Interviewer: The target is the large ribosomal subunit protein eL18 from Thermoprotei: MRRVVTTNETMIETLRLLRSKAREKPVWGRVAELLSRPARRRPQVNLSKINRYASDGDFIIVPGKVLGTGKLNKKVTVAAFTFSAKAAQQITSAGGRILTLRDAVNEVQDYTKVKVLV

The starting binder is a nanobody, numbered sequentially along its chain: QVQLVESGGGLVQAGGSLRLSCTASGRFLFISNAAWFRQAPGKEREFLATVLWTGEPMYYMDSVKGRFTISRDKGKNTVYLQMDSLKPEDTAVYYCTALSSREPSKMYWGQGTQVTVSS

Modelled complex:
């Protein structure tokens, strides 16, 4: 029987990692604070907002969920706690990539391209 | 250079199963996501599923959720699509894709493998 990682376990591991990296890069502390909010206050960002604020090549961090409403025509990396299937589809179809927040900590190379959207 | 080669397509009866493989050649430490798309004749290419570098999480379109399973074997640089409970409307050319973490604007595509589901 396959082990199923619960959302609570994933949240705890994600917050621990982000907080451990905040001393080196304060943005991760900001992401952790936003992600740690009660679910009703956690960011939910749709594709229209990403498309409005992002440029090709940007690294977008959503400390919450990415929703599939709207259109995306920019090639971006988007890291979030979770994605709707439609959001994952549109980001990938536009030639971008999706990441978890845990993976994002190790993937950011140019912090000047990082944008936190709420 | 990254090259993707799909295999495992073929003819299968409705209700049957196929396992597609997509093997990436070249030396890649930099592939972050893999995905499967399909294209039926006269239709636009359709996203099916994606899996992140670590093998989780996975995202599926509703039309295939519960029937298709994406997975990867990092040791073999291979991504799989297990297709169960196949239907005639699943007939299409299936493509795998991969995205580079170092070149995020560059999406690599395989040549495609034909899947035909007869009734």
């Amino acid at each position: 029987m396959r082990r199923v990682v619960t959302t609570n376990e994933t949240m705890i591991e994600t917050l621990r990692l982000l907080r451990s990296k905040a001393r080196e890069k304060p943005v991760w502390g900001r992401v952790a604070e936003l992600l740690s909010r009660p679910a009703r206050r956690r960011p939910q960002v749709n594709l229209s907002k990403i498309n409005r604020y992002a440029s090709d090549g940007d690294f977008i961090i959503v400390p919450g969920k990415v929703l599939g409403t709207g259109k995306l025509n920019k090639k971006v990396t988007v890291a979030a706690f979770t994605f709707s299937a439609k959001a994952a589809q549109q980001i990938t179809s536009a030639g971008g990539r999706i990441l978890t927040l845990r993976d994002a900590v190790n993937e950011v190379q140019d912090y000047t391209k990082v944008k936190v959207l709420v | 250079q990254v090259q993707l080669v799909e295999s495992g397509g073929g003819l299968v009866q409705a209700g049957g199963s196929l396992r597609l493989s997509c093997t990436a050649s070249g030396r890649f430490l930099f592939i972050s996501n893999a995905a499967w798309f399909r294209q039926a004749p006269g239709k636009e290419r359709e996203f099916l599923a994606t899996v992140l570098w670590t093998g989780e999480p996975m995202y599926y379109m509703d039309s295939v959720k519960g029937r298709f399973t994406i997975s990867r074997d990092k040791g073999k640089n291979t991504v799989y699509l297990q297709m169960d409970s196949l239907k005639p409307e699943d007939t299409a050319v299936y493509y795998c894709t991969a995205l580079s973490s170092r070149e995020p604007s560059k999406m690599y595509w395989g040549q495609g493998t034909q899947v035909t589901v007869s009734s």

Designer: All structures and outcomes here are computed predictions, with no experimental check behind them.

Interviewer: The first trial swaps L52I and T54S in the binder's CDR2 and S101P in CDR3. How does it do?

Designer: It ranks better than the start and becomes the best design so far. I52 keeps leucine's hydrophobic contact with the target's I98 and L99. Where T54 only grazed target D103, S54 hydrogen-bonds to it. P101 makes little contact but may stiffen its loop. The three arrive together, so none can take the credit alone.

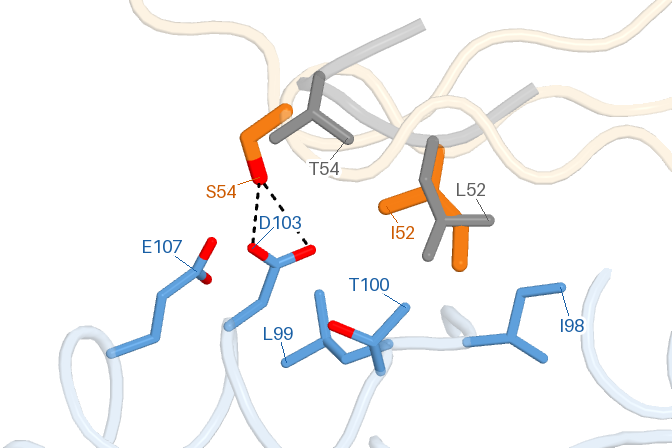
L52I and T54S near target I98, L99 and D103, with old side chains gray, new ones orange and target residues blue. In every panel, a dashed line is a polar contact in that particular model; a bond that most other predictions lack is treated as absent in the text.

Interviewer: What about N33E in CDR1, together with S54R?

Designer: That ranks far worse, and the binder has no reliable placement. N33 was lying against target R97 and hydrogen-bonding to the backbone of target I98. Glutamate is longer and lacks the amide's hydrogen-bond donor, while arginine may be too large for the spot beside target D103. Charges that look complementary are apparently not enough.

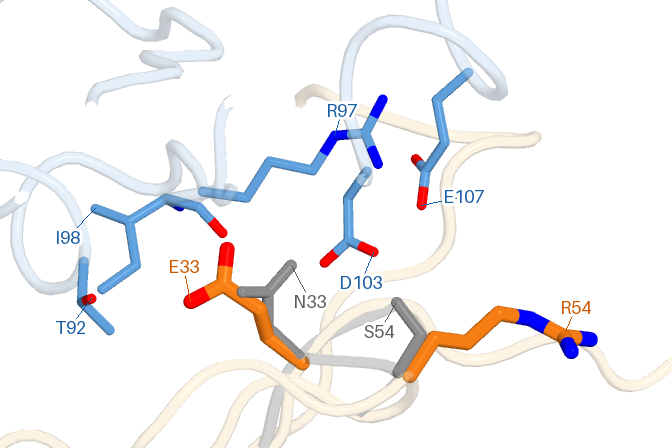
N33E and S54R laid onto the earlier design's pose, near target R97, I98 and D103.

Interviewer: Next is a single swap in CDR3, M107Q.

Designer: It ranks worse, so methionine stays. M107 rests against target T92, whereas glutamine hydrogen-bonds to that residue's backbone. The binder's E56 gains a salt bridge to target R102, but its M61 loses contact with target Q89. In this setting, the new polar contacts seem not to repay the lost packing.

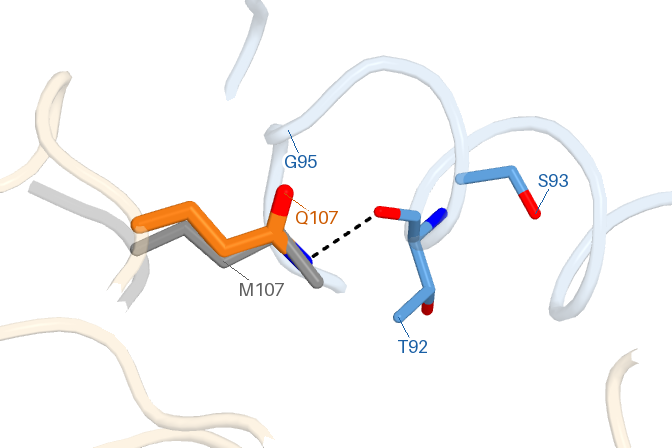
M107Q beside target T92, S93 and G95.

Interviewer: And N33Q with I52R and P57I in CDR2?

Designer: The design ranks far worse, with no trustworthy pose. Glutamine lengthens the side chain that reached the backbone of target I98, and arginine brings a charge to the hydrophobic patch of target I98 and L99. Either could be harmful. P57 had only brushed target T100, so it had little contact to lose.

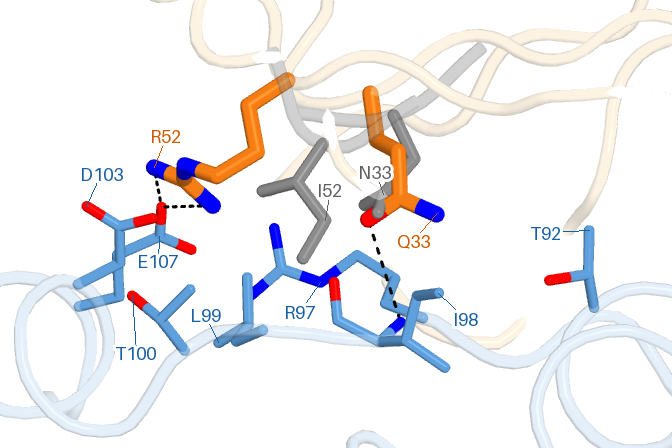
I52R and N33Q near target R97, I98 and L99.

Interviewer: This trial stays within CDR3: L99T, S100M and P104T.

Designer: It ranks better, and all three are carried forward. The binder's T99 lies against target R97 as leucine did. Positions 100 and 104 had no lasting contact, but now M100 hydrogen-bonds to R97 through its own backbone and T104 touches target G57. The binder's F37, I52 and P101 also gain contacts, while N33 loses its packing against R97 and S105 its bond to target K75. I infer that the loop settles differently as a whole.

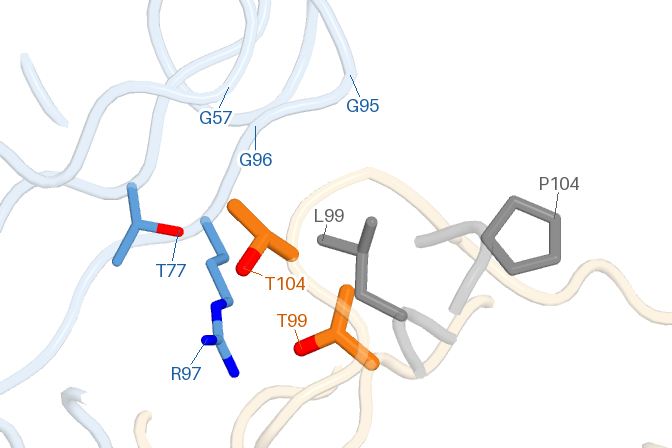
L99T and P104T near target G57, T77 and R97.

Interviewer: What comes of S32F in CDR1, Y59S in CDR2 and S105Y in CDR3?

Designer: A far worse ranking, and the pose becomes uncertain. Phenylalanine cannot make S32's hydrogen bond to target R97. Serine cannot cover the surface that Y59's ring spreads across, formed by target F83, A85, A88 and I98. Tyrosine also adds bulk at 105, near target G57 and K75. Any of these could contribute.

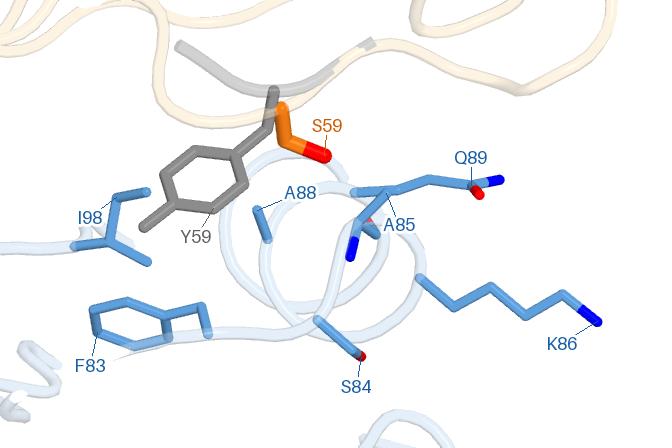
Y59S laid onto the earlier design's pose, near target F83, A85, A88 and I98.

Interviewer: Suppose the swaps are S32N and I52M.

Designer: The pair ranks worse and is dropped. N32 keeps the hydrogen bond to target R97 and adds one to target E107. M52 keeps isoleucine's partners, target I98, L99 and T100, and reaches F83 too. The binder's Y59 and R102 gain hydrogen bonds, though its P101 leaves target E107. With so much gained, the contacts don't explain the decline.

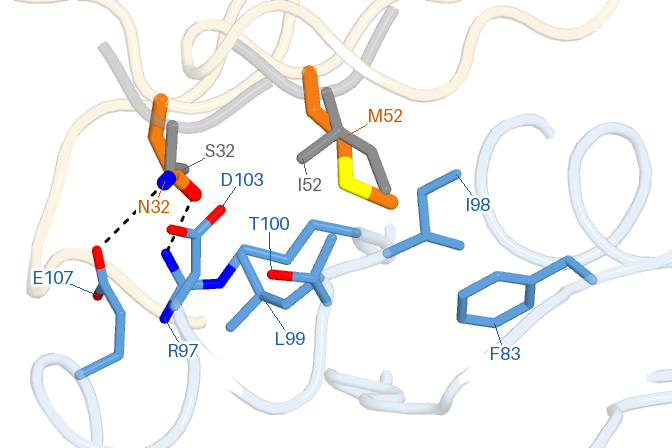
I52M and S32N near target F83, R97, I98 and E107.

Interviewer: Now M107Q comes up again, on the current design.

Designer: This time it ranks better and is kept. Here methionine was touching target G95, without its earlier contact with T92. Glutamine retains the G95 contact and hydrogen-bonds to the backbone of target T92 and G96, while the binder's R102 gains a bond to the backbone of target N106. The two M107Q trials differ only at binder positions 99, 100 and 104, so the value of this swap depends on the rest of CDR3.

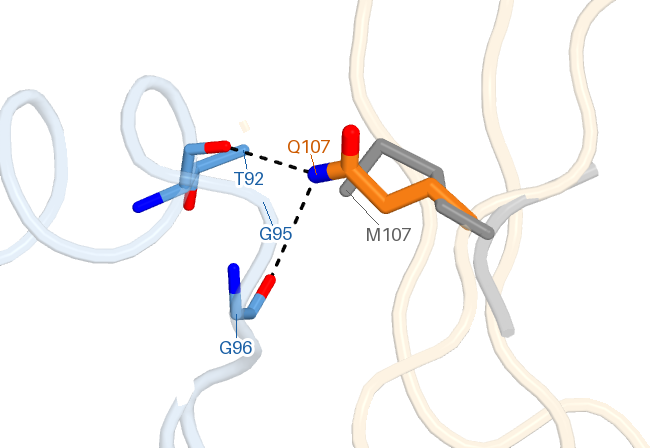
M107Q beside target T92, G95 and G96.

Interviewer: How about I52Y, with R102G and S105E in CDR3?

Designer: It ranks far worse, and no convincing complex emerges. Tyrosine may be too big for isoleucine's place against target I98, L99 and T100. Glycine removes the arginine side chain that reached target N106 and Q109, and may loosen the loop. Glutamate could in principle pair with target K75, which S105 was contacting, but it does not rescue this combination.

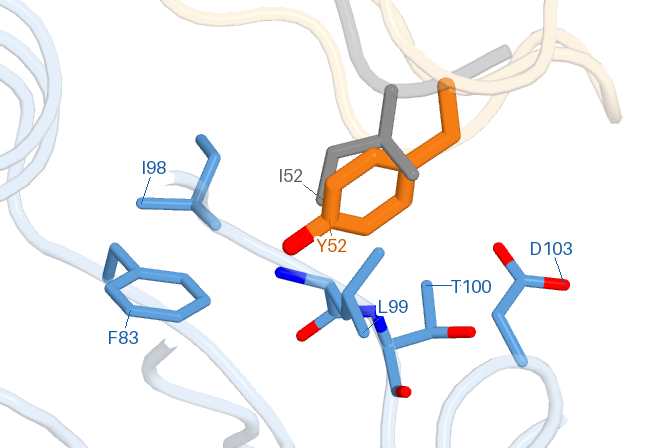
I52Y near target F83, I98, L99 and T100.

Interviewer: Then we have S32D, I52L and Y59V.

Designer: These also rank far worse, leaving the binder's position unresolved. Leucine at 52 sat against target I98 and L99 in the starting design, so it is the least likely cause. I suspect valine, which is hydrophobic but much too short to replace Y59's ring over target F83, A85 and A88. Aspartate replacing S32 at target R97 can't be cleared, though.

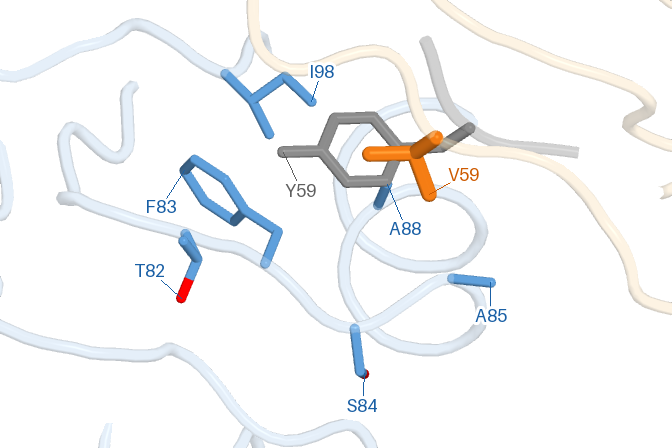
Y59V near target F83, A85, A88 and I98.

Interviewer: What happens with P57I and S105G?

Designer: The result ranks better and takes over as the best design so far. I57, like proline, only skims target T100. G105 gives up serine's packing and hydrogen bond with target K75, and Q107 loses its contacts with target G95 and G96. However, the binder's T104 now meets target V76, N33 packs against target I98, and R102 trades its bond to the backbone of target N106 for one to that of E107. Glycine's flexibility may let CDR3 seat itself better, but neither swap is tested alone.

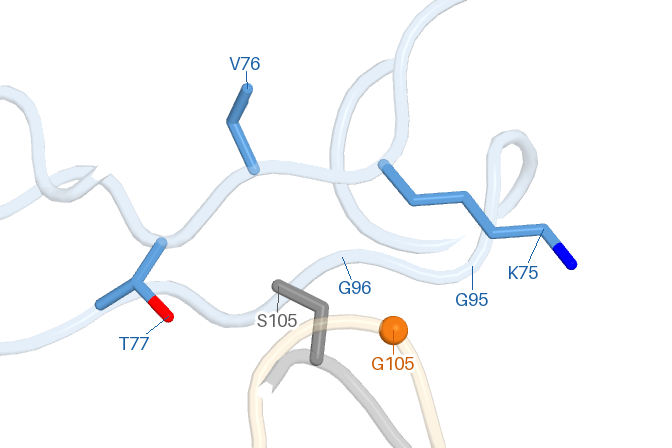
S105G near target K75, V76 and G95.

Interviewer: What does S32N do by itself?

Designer: It ranks about the same, so serine stays. Asparagine preserves the hydrogen bond to target R97 and touches target L99, while the binder's I52 loses contact with target L99 and T100. Either small polar residue seems to serve. That hints that I52M was the trouble in the earlier pair, although the surrounding design has changed since.

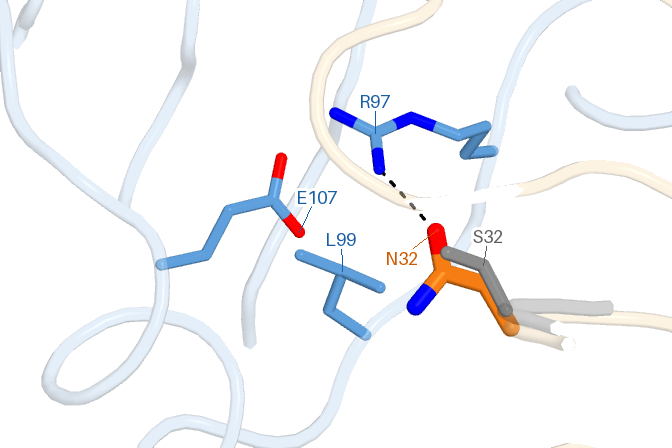
S32N beside target R97, L99 and E107.

Interviewer: And M100Y in the binder's CDR3?

Designer: The ranking hardly moves, and methionine remains. By now M100 is only in faint contact with target R97. Y100 hydrogen-bonds to it, but through the backbone, which doesn't require a tyrosine. The side chain here appears to do little at the interface.

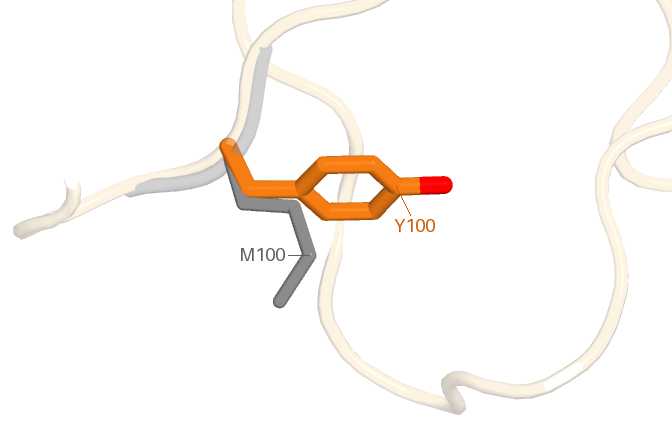
M100Y, with no target residue close enough to be drawn.

Interviewer: The next trial combines N33V, M100V and T104Q.

Designer: That one ranks far worse. Valine at 33 has no polar side chain, and the hydrogen bond to the backbone of target I98 disappears. T104 was nestled against target G57 and V76 and hydrogen-bonded to T77, but the longer glutamine holds none of these. The binder's R102 also loses its bonds to target E107. V100 is as peripheral as methionine was, so positions 33 and 104 are the likelier causes.

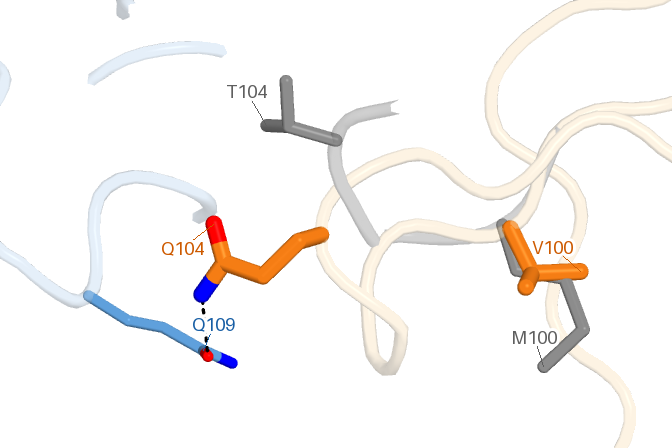
T104Q and M100V with target Q109, the old binder laid onto the new pose.

Interviewer: Where do E56W in CDR2, Y59Q and M100Q leave things?

Designer: Far worse in the ranking. Position 56 makes no sustained contact before or after, and position 100 stays marginal. The visible change is at 59. Glutamine keeps tyrosine's hydrogen bond to the backbone of target F83 and still touches A85 and A88, but it no longer packs against F83 or I98. This suggests the hydrogen bond cannot stand in for the ring, though the other swaps may contribute.

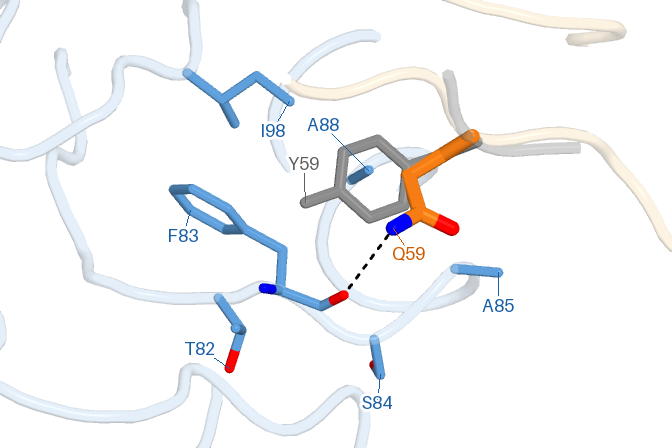
Y59Q near target F83, A85, A88 and I98.

Interviewer: What about S54A alone?

Designer: It ranks level with the best design so far, which keeps its serine. Alanine loses the hydrogen bond to target D103 and scarcely reaches that residue. So the bond appears dispensable here, and it would be unsafe to credit it for the first trial's gain.

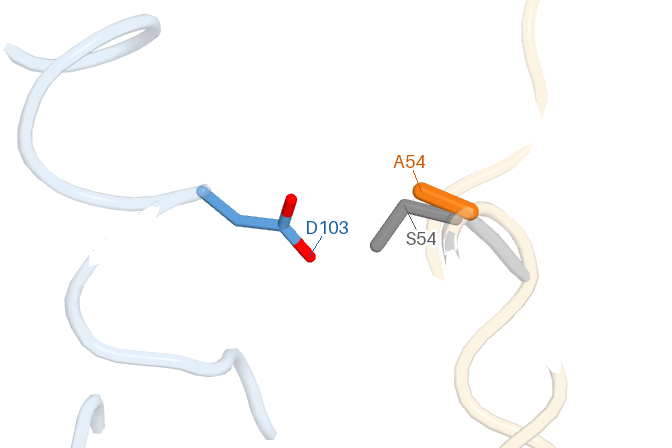
S54A beside target D103.

Interviewer: And N33I, Y59F and M100D together?

Designer: They rank far worse. F59 keeps the ring's packing but, lacking the hydroxyl, loses the bond to the backbone of target F83. I33 loses asparagine's hold on target I98, D100 has no stable contact, and the binder's R102 comes away from target E107. The causes can't be separated, but every trial that replaces N33 or Y59 has ranked far worse, always with other swaps present.

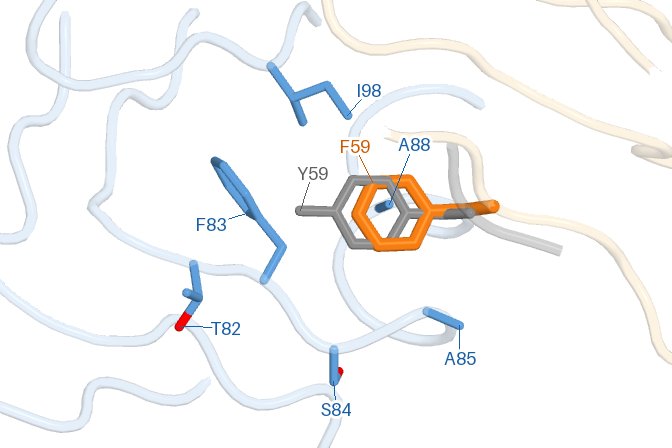
Y59F near target F83, S84, A85, A88 and I98.

Interviewer: Which design comes out best overall?

Designer: The one from the P57I and S105G trial, which also carries L52I, T54S, L99T, S100M, S101P, P104T and M107Q. It ranks far better than the start, and its interface is predicted with confidence.

Its sequence is: QVQLVESGGGLVQAGGSLRLSCTASGRFLFISNAAWFRQAPGKEREFLATVIWSGEIMYYMDSVKGRFTISRDKGKNTVYLQMDSLKPEDTAVYYCTATMPRETGKQYWGQGTQVTVSS

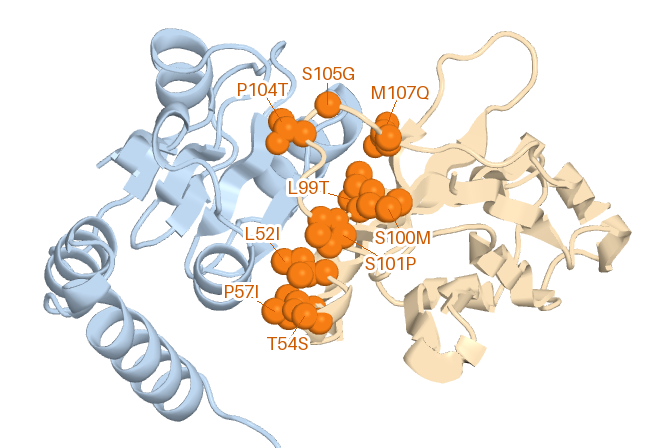
The final complex, with the target pale blue, the binder pale orange and side chains that differ from the start as orange spheres.

Interviewer: So what does this target want from a binder?

Designer: The predictions favor hydrophobic packing with short polar side chains around it. On the target's strand from R97 to T100, they favor a small hydrogen-bonding residue at binder position 32, asparagine at 33 for the I98 backbone, and a branched aliphatic residue such as isoleucine at 52. Tyrosine at 59 supplies both a ring for target F83, A85, A88 and I98 and a hydroxyl for the F83 backbone. The framework's F37, F47 and M61, never varied, cover the target helix at Q89, T92 and S93.

In CDR3, the favored combination has T99 against target R97, P101 and R102 at target E107, T104 at target G57, V76 and T77, and glycine at 105. Q107 bonds to the backbone of target T92, but helps only with a suitable loop around it. There is some freedom at binder position 54, which accepts alanine, and at 100, which accepts tyrosine.

The predictions argue against replacing N33 or Y59, putting large or charged residues at 52, and lengthening T104, although that evidence comes from combined swaps. They also warn against judging a swap by added contacts alone, since a design can gain hydrogen bonds and still rank worse.